The UPF0125 protein F387_01061, from Gammaproteobacteria, poses a problem of mixed chemistry. Its site spreads across strands, loops and a helix, with hydrophobic side chains lying among arginines, glutamates and amides. A binder has to cover the greasy patches without leaving their polar neighbours short of partners.

Target sequence: MASIKIEYVLALPEMQSQEYQILSEGTTLGAALPYFALDQKAKALIEAPVYGIFNQIVDLDYVLQAGDRIEVYRPLQIDPKTARKIRAERKKRLNSAK

Starting minibinder, 92 residues: MSKEEIERQIEIAKEMIEVLEKYYDYMNEDLKEVIKVLKSLYRLLKGFKEGKVVLKKEDLEKIYFGLQAYAPPGFVPPETRKYLKKLIKEVQ

Modelled complex:
């Protein structure tokens, strides 16, 4: 069975840590998390953590790909309507900043 | 390191600061910290372009990890984070 190299990054205001693991191809995010010691630390420091693959939120059923970078985020604490407005304004400005 | 890419990232940082400041009163404390991180990036890259600042790996890493720590996905363009990761590898 082929193996994949996966990176896990925990970044908080006062600490940054990285961990690599070699996992079987086809491993889901949820199945991979116990292999990362940093995930136990993240769960101790972050209430209800949200996971993503390099700036894109995914669920625990996501099938990992070679070279994926697991990122753990603190939950969004801003009104979803406001968050949508900020993201739309960003796109508008960056497209017209020509 | 391309001059065009540095100028592009300066402009991206400037525009993102303006967007976030427009909604400042609606943001939580983590997003307000993103403004500070983006301002640090802006000053660093602008100073480097003008020959006033030497880029240091530790300064770039602080910005790079700060964006992950404070910003949920979708608020900072992914290309900015990719650029920082590449720049950190190039800087001694």
């Amino acid at each position: 069975m082929a193996s994949i190299k996966i990176e896990y990054v925990l970044a908080l205001p006062e600490m940054q840590s990285q961990e690599y693991q070699i996992l079987s191809e086809g491993t889901t995010l949820g199945a991979a998390l116990p292999y990362f010691a940093l995930d136990q630390k993240a769960k101790a420091l972050i209430e209800a953590p949200v996971y993503g693959i390099f700036n894109q939120i995914v669920d625990l059923d996501y099938v990992l790909q070679a070279g994926d970078r697991i990122e753990v985020y603190r939950p969004l604490q801003i009104d979803p309507k406001t968050a949508r407005k900020i993201r739309a304004e960003r796109k508008k400005r960056l497209n017209s900043a020509k | 390191m391309s001059k065009e890419e540095i100028e592009r990232q300066i402009e991206i940082a400037k525009e993102m600061i303006e967007v976030l400041e427009k909604y400042y009163d609606y943001m939580n404390e983590d997003l307000k910290e993103v403004i500070k991180v983006l301002k640090s990036l802006y000053r660093l890259l602008k100073g480097f372009k003008e020959g006033k600042v030497v880029l240091k790996k530790e300064d770039l890493e602080k910005i790079y990890f700060g964006l992950q720590a404070y910003a949920p996905p979708g608020f900072v363009p992914p290309e900015t984070r990719k650029y920082l990761k590449k720049l950190i590898k190039e800087v001694q």

All structures and verdicts on binding here are predicted, and none is measured. Each candidate is made from the baseline, the best design so far, and compared with it. Mutations always belong to the binder.

Problem: Binder Asp30 forms a salt bridge with target Arg74, Gln68 hydrogen-bonds to the backbone of target Val9, and Pro73 rests on target Asn55, Ile57 and Tyr73. What does D30L/Q68F/P73V do?

Solution: It is expected to reduce affinity, and the starting design remains the baseline. No reliable pose emerges. Losing two polar interactions may matter, but the mutations cannot be judged separately.

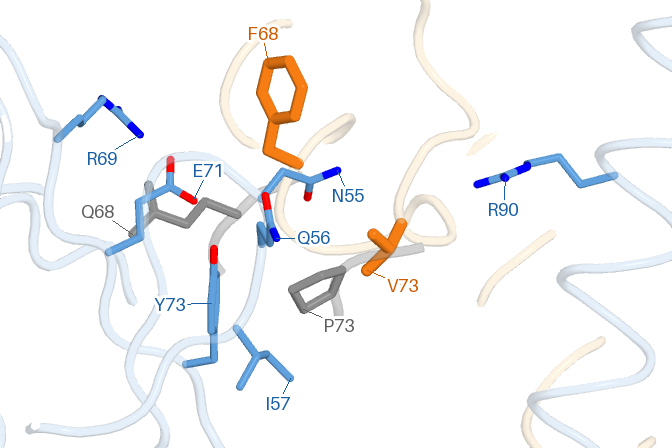
Q68F and P73V are laid onto the baseline pose near target Asn55, Ile57, Glu71 and Tyr73, with old side chains gray, new ones orange and target residues blue. The close-ups each come from a single predicted structure, whose polar contacts are dashed; the description keeps to bonds found in a majority of the models.

Problem: On binder helix 4, Pro78 grazes target Phe54 and Asn55. Arg81 touches both and pairs with target Glu71, while it and binder Lys85 sit near target Arg69. How does P78S/R81M/K85D fare?

Solution: This candidate is far more likely to bind, by the model, and becomes the baseline. Ser78 meets target Gln56, Met81 lies against target Phe54 and Asn55, and Asp85 forms a salt bridge with target Arg69. Turning repulsion around that arginine into attraction probably outweighs both the lost Glu71 pairing and the aspartate's closeness to target Glu7.

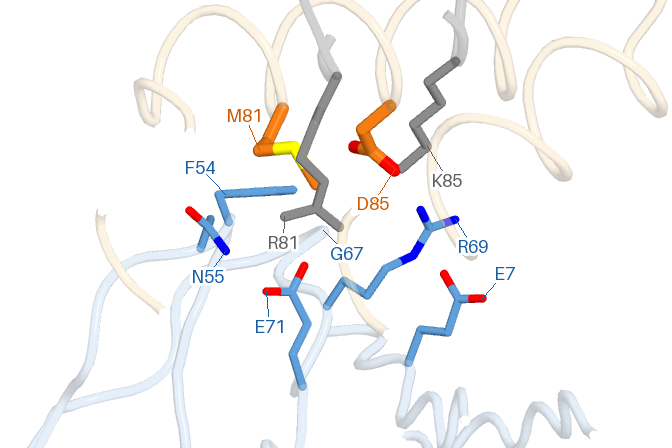
R81M and K85D are shown with target Glu7, Phe54, Asn55, Arg69 and Glu71.

Problem: On binder helix 1, Glu15 pairs with target Arg93 and touches Leu94 beside it, while Tyr26 hardly reaches target Thr82. What follows from E15D/Y26M?

Solution: Expected affinity is about the same, so the baseline stays. Asp15 keeps the salt bridge but leaves Leu94, and Met26 contacts target Thr82 and Lys85. Gains and losses may cancel.

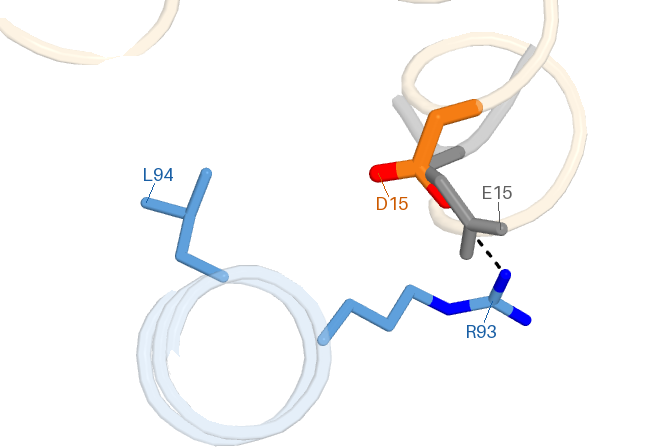
E15D appears beside target Arg93 and Leu94.

Problem: Binder Met81 lies against target Phe54 and Asn55, whereas binder Leu55 and Tyr83 have no lasting target contact. What about L55I/M81L/Y83F?

Solution: By the model, the candidate is less likely to bind and is dropped. Leu81 touches the same partners and the other two positions stay off the interface, so their contacts do not explain the decline.

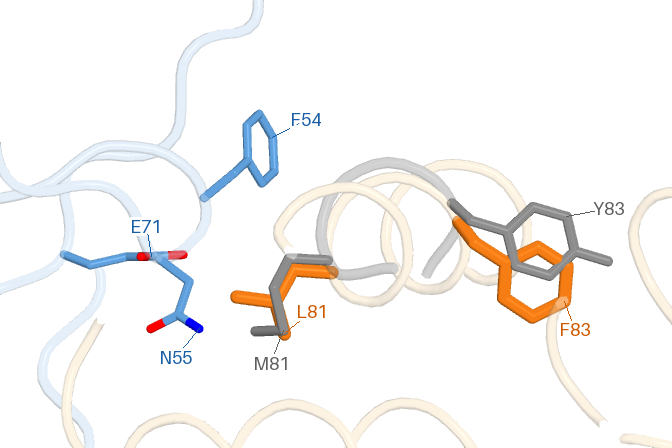
M81L and Y83F are shown with target Phe54, Asn55 and Glu71.

Problem: Binder Val19 sits against the target helix, Gln68 bonds to the backbone of target Val9, and the loop residue Phe75 nestles among target Ile78, Ala83, Ile86 and Arg87. What is the effect of V19Y/Q68I/F75A?

Solution: These mutations are expected to reduce affinity sharply and are not kept. Tyr19 adds hydrogen bonds to the target helix, but Ile68 loses the bond to Val9 and Ala75 gives up the ring's packing. The space left by that ring is a plausible cause, though not an isolated one.

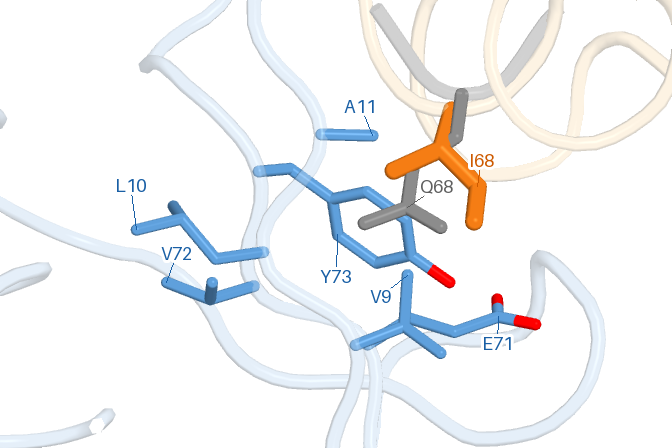
Q68I is drawn against target Val9, Ala11, Glu71 and Tyr73.

Problem: Binder Glu18 pairs with target Arg93, and binder Tyr23 leans on target Lys85, Ile86 and Glu89. How does E18I/Y23F compare?

Solution: The model finds it about as likely to bind, and the baseline holds. Ile18 trades the salt bridge for packing against Arg93, and Phe23 keeps the tyrosine's partners. Neither that charge pair nor the hydroxyl appears essential.

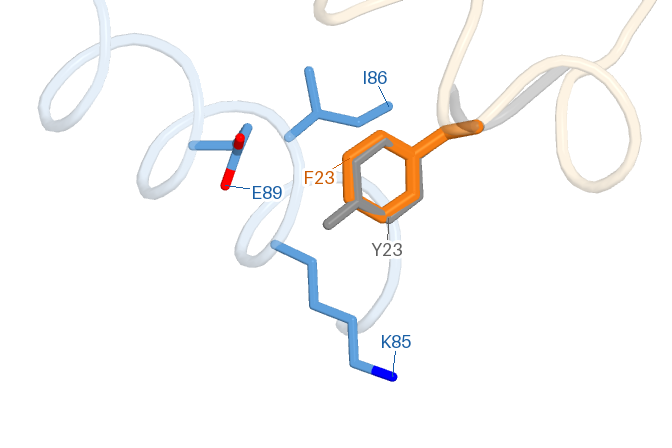
Y23F appears with target Lys85, Ile86 and Glu89.

Problem: Binder Lys22 pairs with target Glu89. On helix 3, Gln68 lies over target Val9, Ala11, Glu71 and Tyr73. What happens with K22L/Q68F?

Solution: Binding becomes far less likely, by the model, and the candidate is set aside without a dependable pose. Both candidates carrying Phe68 end this way, suggesting that the ring crowds the target strands, although the lost lysine charge may contribute.

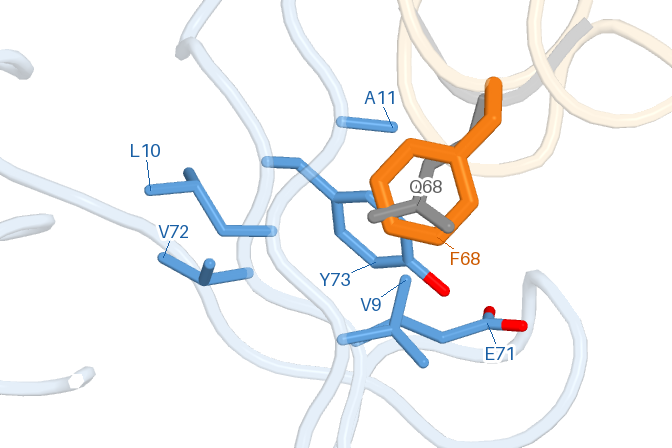
Q68F is shown near target Val9, Ala11, Glu71 and Tyr73.

Problem: Binder Pro72 touches target Leu76, Phe75 sits between target Ile78 and the target helix, and Ser78 meets target Gln56. What comes of P72T/F75Q/S78L?

Solution: A large reduction in affinity is expected, leaving the baseline in place. The complex cannot be modelled with confidence. Polar glutamine may be a poor substitute for the ring at 75, which would fit the earlier result involving alanine, but the other mutations could share the blame.

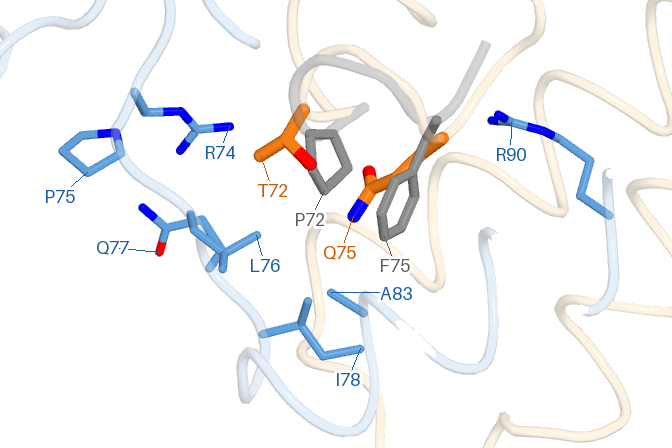
F75Q and P72T are drawn with target Leu76, Ile78, Ala83 and Arg90.

Problem: On binder helix 3, Phe65 covers target Val9, Ala11, Gln16 and Gln18, next to the hydrogen bond from binder Gln68 to the Val9 backbone. What does F65R/Q68V bring?

Solution: The pair is expected to enhance affinity and enters the baseline. Arg65 hydrogen-bonds to target Gln18, Val68 sits on target Ala11 and Glu71, and binder Glu61 gains a salt bridge with target Arg69. Compact valine may suit the strand surface even without the backbone bond, though this candidate cannot apportion the credit.

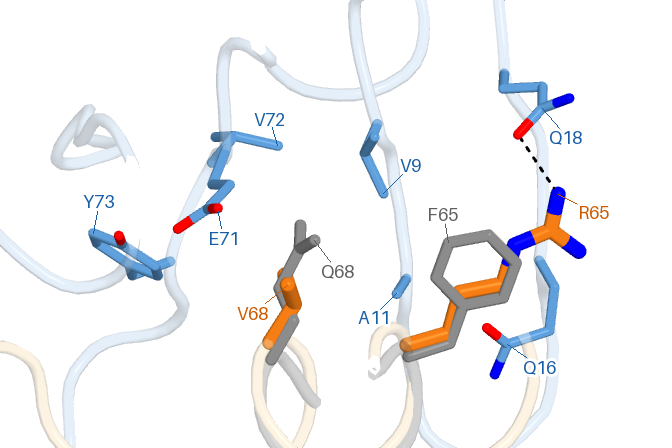
Q68V and F65R appear with target Val9, Ala11, Gln16, Gln18 and Glu71.

Problem: Binder Arg65 now contacts target Gln16 and Gln18, and binder Met81 touches target Phe54. Where does R65F/M81L lead?

Solution: Predicted affinity hardly moves, and neither mutation is adopted. Phe65 regains target Val9 and Ala11, Leu81 touches target Phe54 and Asn55, and binder Glu61 loses its salt bridge. Opposing effects could be hidden here, since Leu81 also appears in an earlier, lower-ranked candidate.

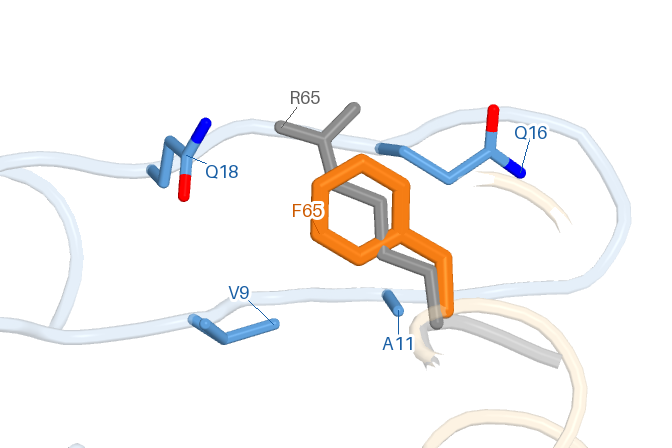
R65F is shown with target Val9, Ala11, Gln16 and Gln18.

Problem: Binder Asp30 pairs with target Arg74. Binder Tyr64 lies among target Phe54, Arg69 and Glu71, hydrogen-bonding to the last. How does D30Q/Y64L turn out?

Solution: It is less likely to bind, by the model, and goes no further. Gln30 only brushes Arg74, and Leu64 retains just Arg69. The likely cost is the removal of polar partners from charged target residues, along with some aromatic packing.

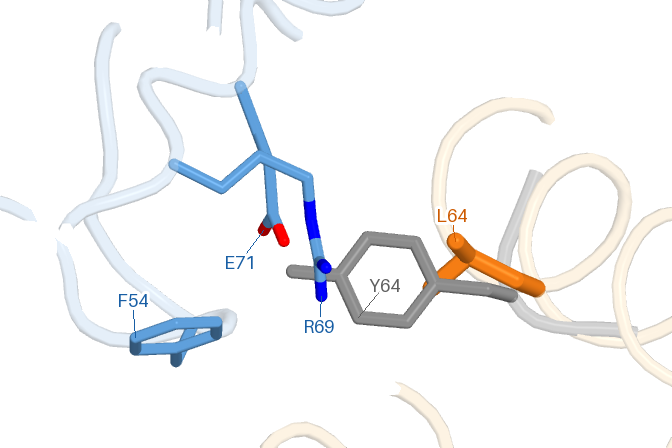
Y64L is drawn beside target Phe54, Arg69 and Glu71.

Problem: Binder Tyr26 touches target Thr82, and binder Pro72 rests on target Leu76. What if both become acidic, in Y26E/P72E?

Solution: No real change in affinity is expected, and the baseline stands. Glu26 hydrogen-bonds to Thr82 and pairs with target Lys85, while Glu72 makes only glancing contacts. The new polar interactions may offset looser packing in the loop.

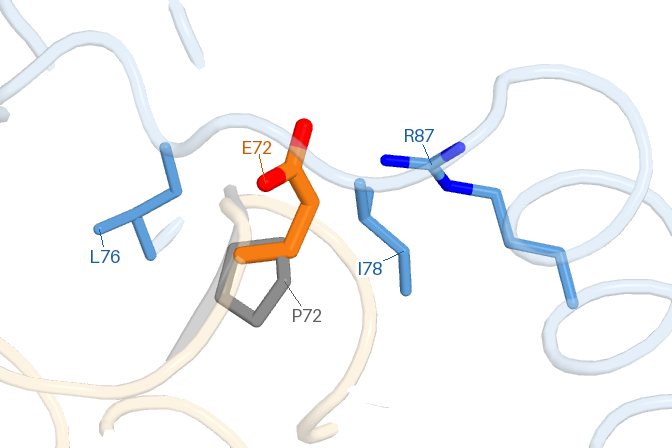
P72E appears near target Leu76, Ile78 and Arg87.

Problem: Binder Glu15 pairs with target Arg93, the backbone of binder Gly74 bonds to target Asn55 and Arg90, and binder Lys82 touches target Phe54. What results from E15W/G74E/K82L?

Solution: By the model, binding is about equally likely, so nothing is carried forward. Trp15 lies along the target helix, Glu74 keeps the backbone bonds and reaches target Ile57, and Leu82 still touches Phe54. Position 74 probably accepts a side chain because its original bonds use the main chain.

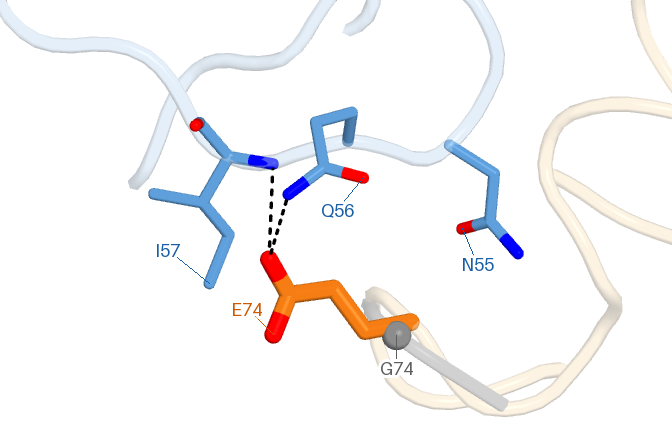
G74E is shown with target Asn55, Gln56 and Ile57.

Problem: Binder Tyr23 leans on target Lys85 and Ile86, and binder Arg65 contacts target Gln16 and Gln18. What does the combination Y23F/R65F do?

Solution: Enhanced affinity is expected, making this the baseline. Phe23 extends its packing to target Glu89, and Phe65 covers target Val9 and Ala11 as well as both glutamines. Broader nonpolar coverage is a reasonable explanation. Each mutation has also appeared in a neutral pair, so neither earns sole credit.

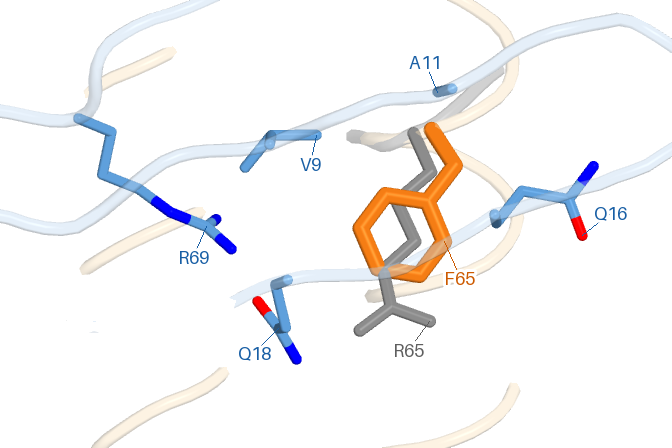
R65F is drawn with target Val9, Ala11, Gln16, Gln18 and Arg69.

Problem: Binder Arg8 has no persistent target contact, and Ser78 skims target Phe54 and Gln56. Binder Pro73 sits on target Ile57 and Tyr73, its backbone bonded to target Arg87. How does R8V/P73A/S78N fare?

Solution: The model makes it much less likely to bind, and it is discarded. Asn78 bonds to the Phe54 backbone, while Ala73 keeps its packing partners but loses Arg87. Proline's rigidity may help shape this loop, consistent with the earlier candidate containing Val73.

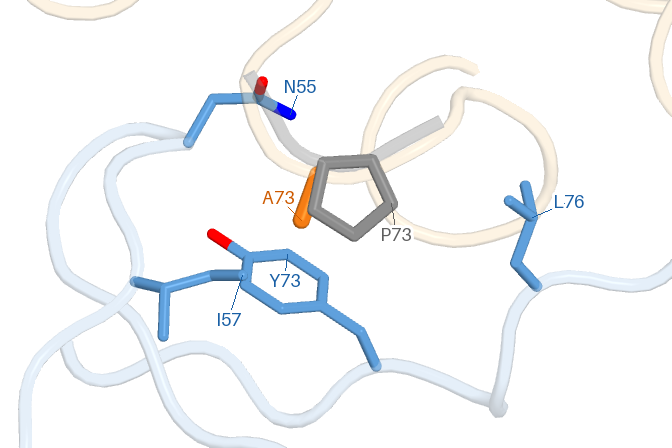
P73A appears among target Asn55, Ile57, Tyr73 and Leu76.

Problem: Leu31 on binder helix 2 touches target Ile78, while Leu67 on helix 3 makes no regular target contact. What is the effect of L31W/L67R?

Solution: It is expected to reduce affinity greatly, so both leucines stay. Trp31 adds contacts with target Leu76 and Gln77, Arg67 scarcely reaches target Asn55, and binder Ile12 and Glu15 lose target Leu94. The bulky ring may shift the binder, or the new charge may disturb its own packing.

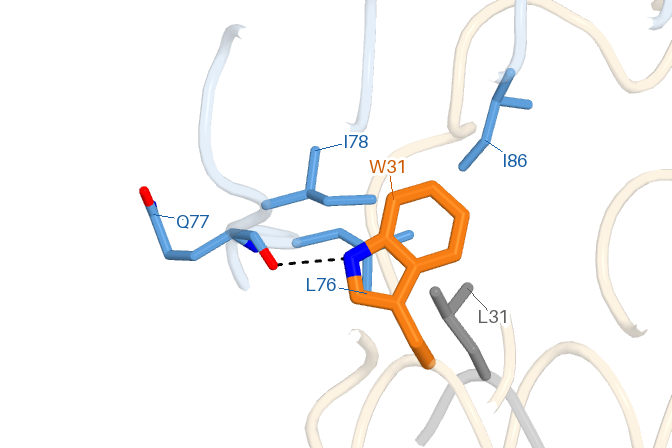
L31W is shown with target Leu76, Gln77, Ile78 and Ile86.

Problem: In the binder loop, Ala71 and Pro72 graze target Asn55, with the proline also near target Leu76. Binder Lys82 rests on target Phe54. What follows from A71T/P72Y/K82L?

Solution: This candidate is far less likely to bind, by the model, and is not retained. Tyr72 gains packing against target Ile57 and Leu76, while Thr71 and Leu82 keep the earlier contacts, which offers little explanation. Since K82L also occurs in a neutral candidate, strain from the bulkier loop residues is a possibility.

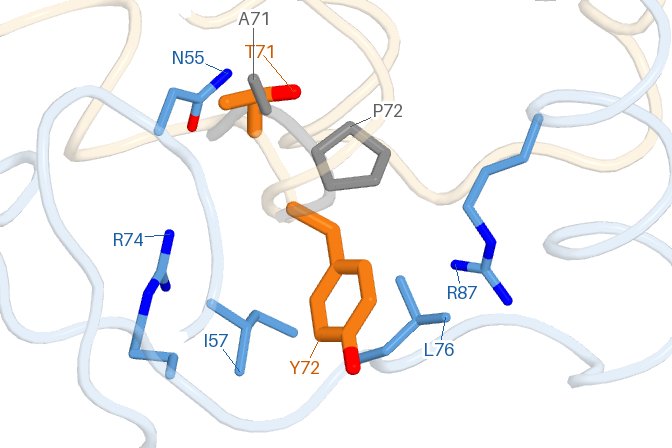
P72Y and A71T are drawn near target Asn55, Ile57 and Leu76.

Problem: Binder Ser78 lightly touches target Phe54 and Gln56, and binder Met81 lies against target Phe54 and Asn55. What about S78E/M81Y?

Solution: A steep reduction in affinity is expected, and the baseline is kept. Glu78 hydrogen-bonds to Gln56 and Tyr81 keeps the methionine's partners, but binder Phe75 loses its backbone bond to Asn55. The larger side chains may fit awkwardly against this target loop.

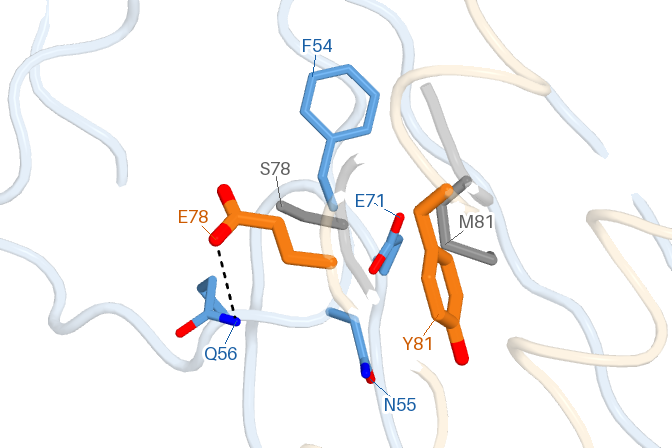
M81Y and S78E appear with target Phe54, Asn55, Gln56 and Glu71.

Problem: Binder Lys22 forms a salt bridge with target Glu89, and the backbone of binder Val76 bonds to target Asn55 and Gln56. How does K22Y/V76M compare?

Solution: The mutations are expected to reduce affinity and are left out. Tyr22 has no consistent target contact, and Met76 keeps Asn55 but loses Gln56. Either the missing salt bridge or the missing backbone bond could be responsible.

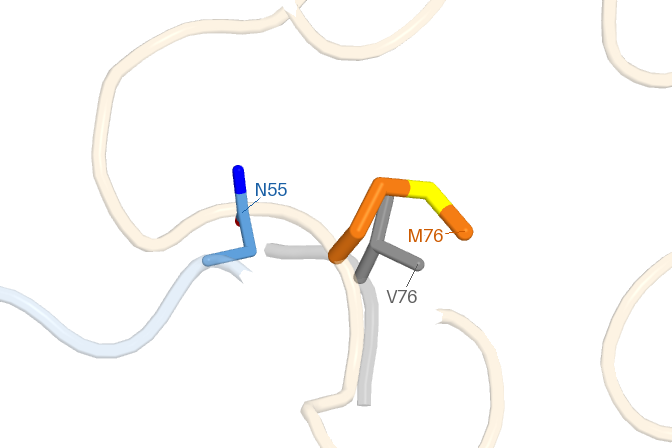
V76M is shown beside target Asn55.

The best design overall is the baseline reached with Y23F/R65F. It differs from the start by Y23F/Q68V/P78S/R81M/K85D, position 65 having returned to phenylalanine. By the model, it is far more likely to bind than the start, and its interface is predicted with confidence.

Final sequence: MSKEEIERQIEIAKEMIEVLEKFYDYMNEDLKEVIKVLKSLYRLLKGFKEGKVVLKKEDLEKIYFGLVAYAPPGFVPSETMKYLDKLIKEVQ

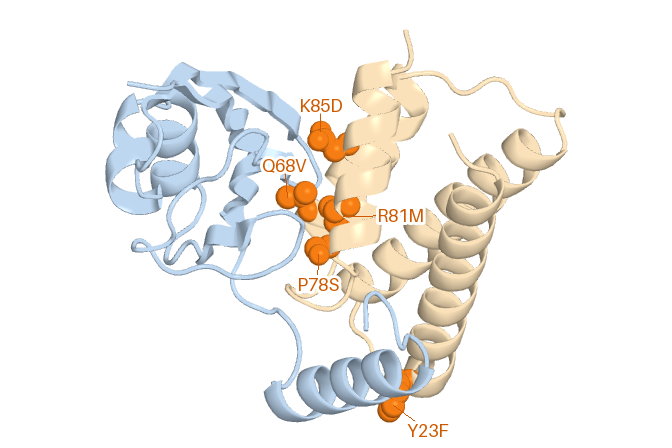
The whole final complex shows the target in pale blue and the binder in pale orange, with side chains that differ from the start as orange spheres.

Because mutations come in groups, preferences at single positions remain inferences. On binder helix 4, the predictions favor an acid at 85 facing target Arg69, a flexible, neutral methionine at 81 against target Phe54, and a small serine at 78. Across the target strands, they favor compact Val68 beside aromatic Phe65, with Tyr64 offering a hydrogen bond to target Glu71. Along the target helix, they favor binder Val19, Phe23 and Phe75 around target Ile86. Binder Lys22 and Asp30 supply matching charges for target Glu89 and Arg74, and the loop from binder Pro73 to Val76 presents its backbone to target Asn55, Gln56, Arg87 and Arg90.

Binder positions 15, 18, 26 and 74 appear tolerant of the changes tried. The predictions argue against positive charges at 81 and 85, a phenyl ring at 68, loss of the ring at 75 or the proline at 73, and added bulk at 71 and 72 or at 78 and 81 together. They also favor keeping the leucines at 31 and 67 over a large ring and a charge, even when the exchange adds contacts.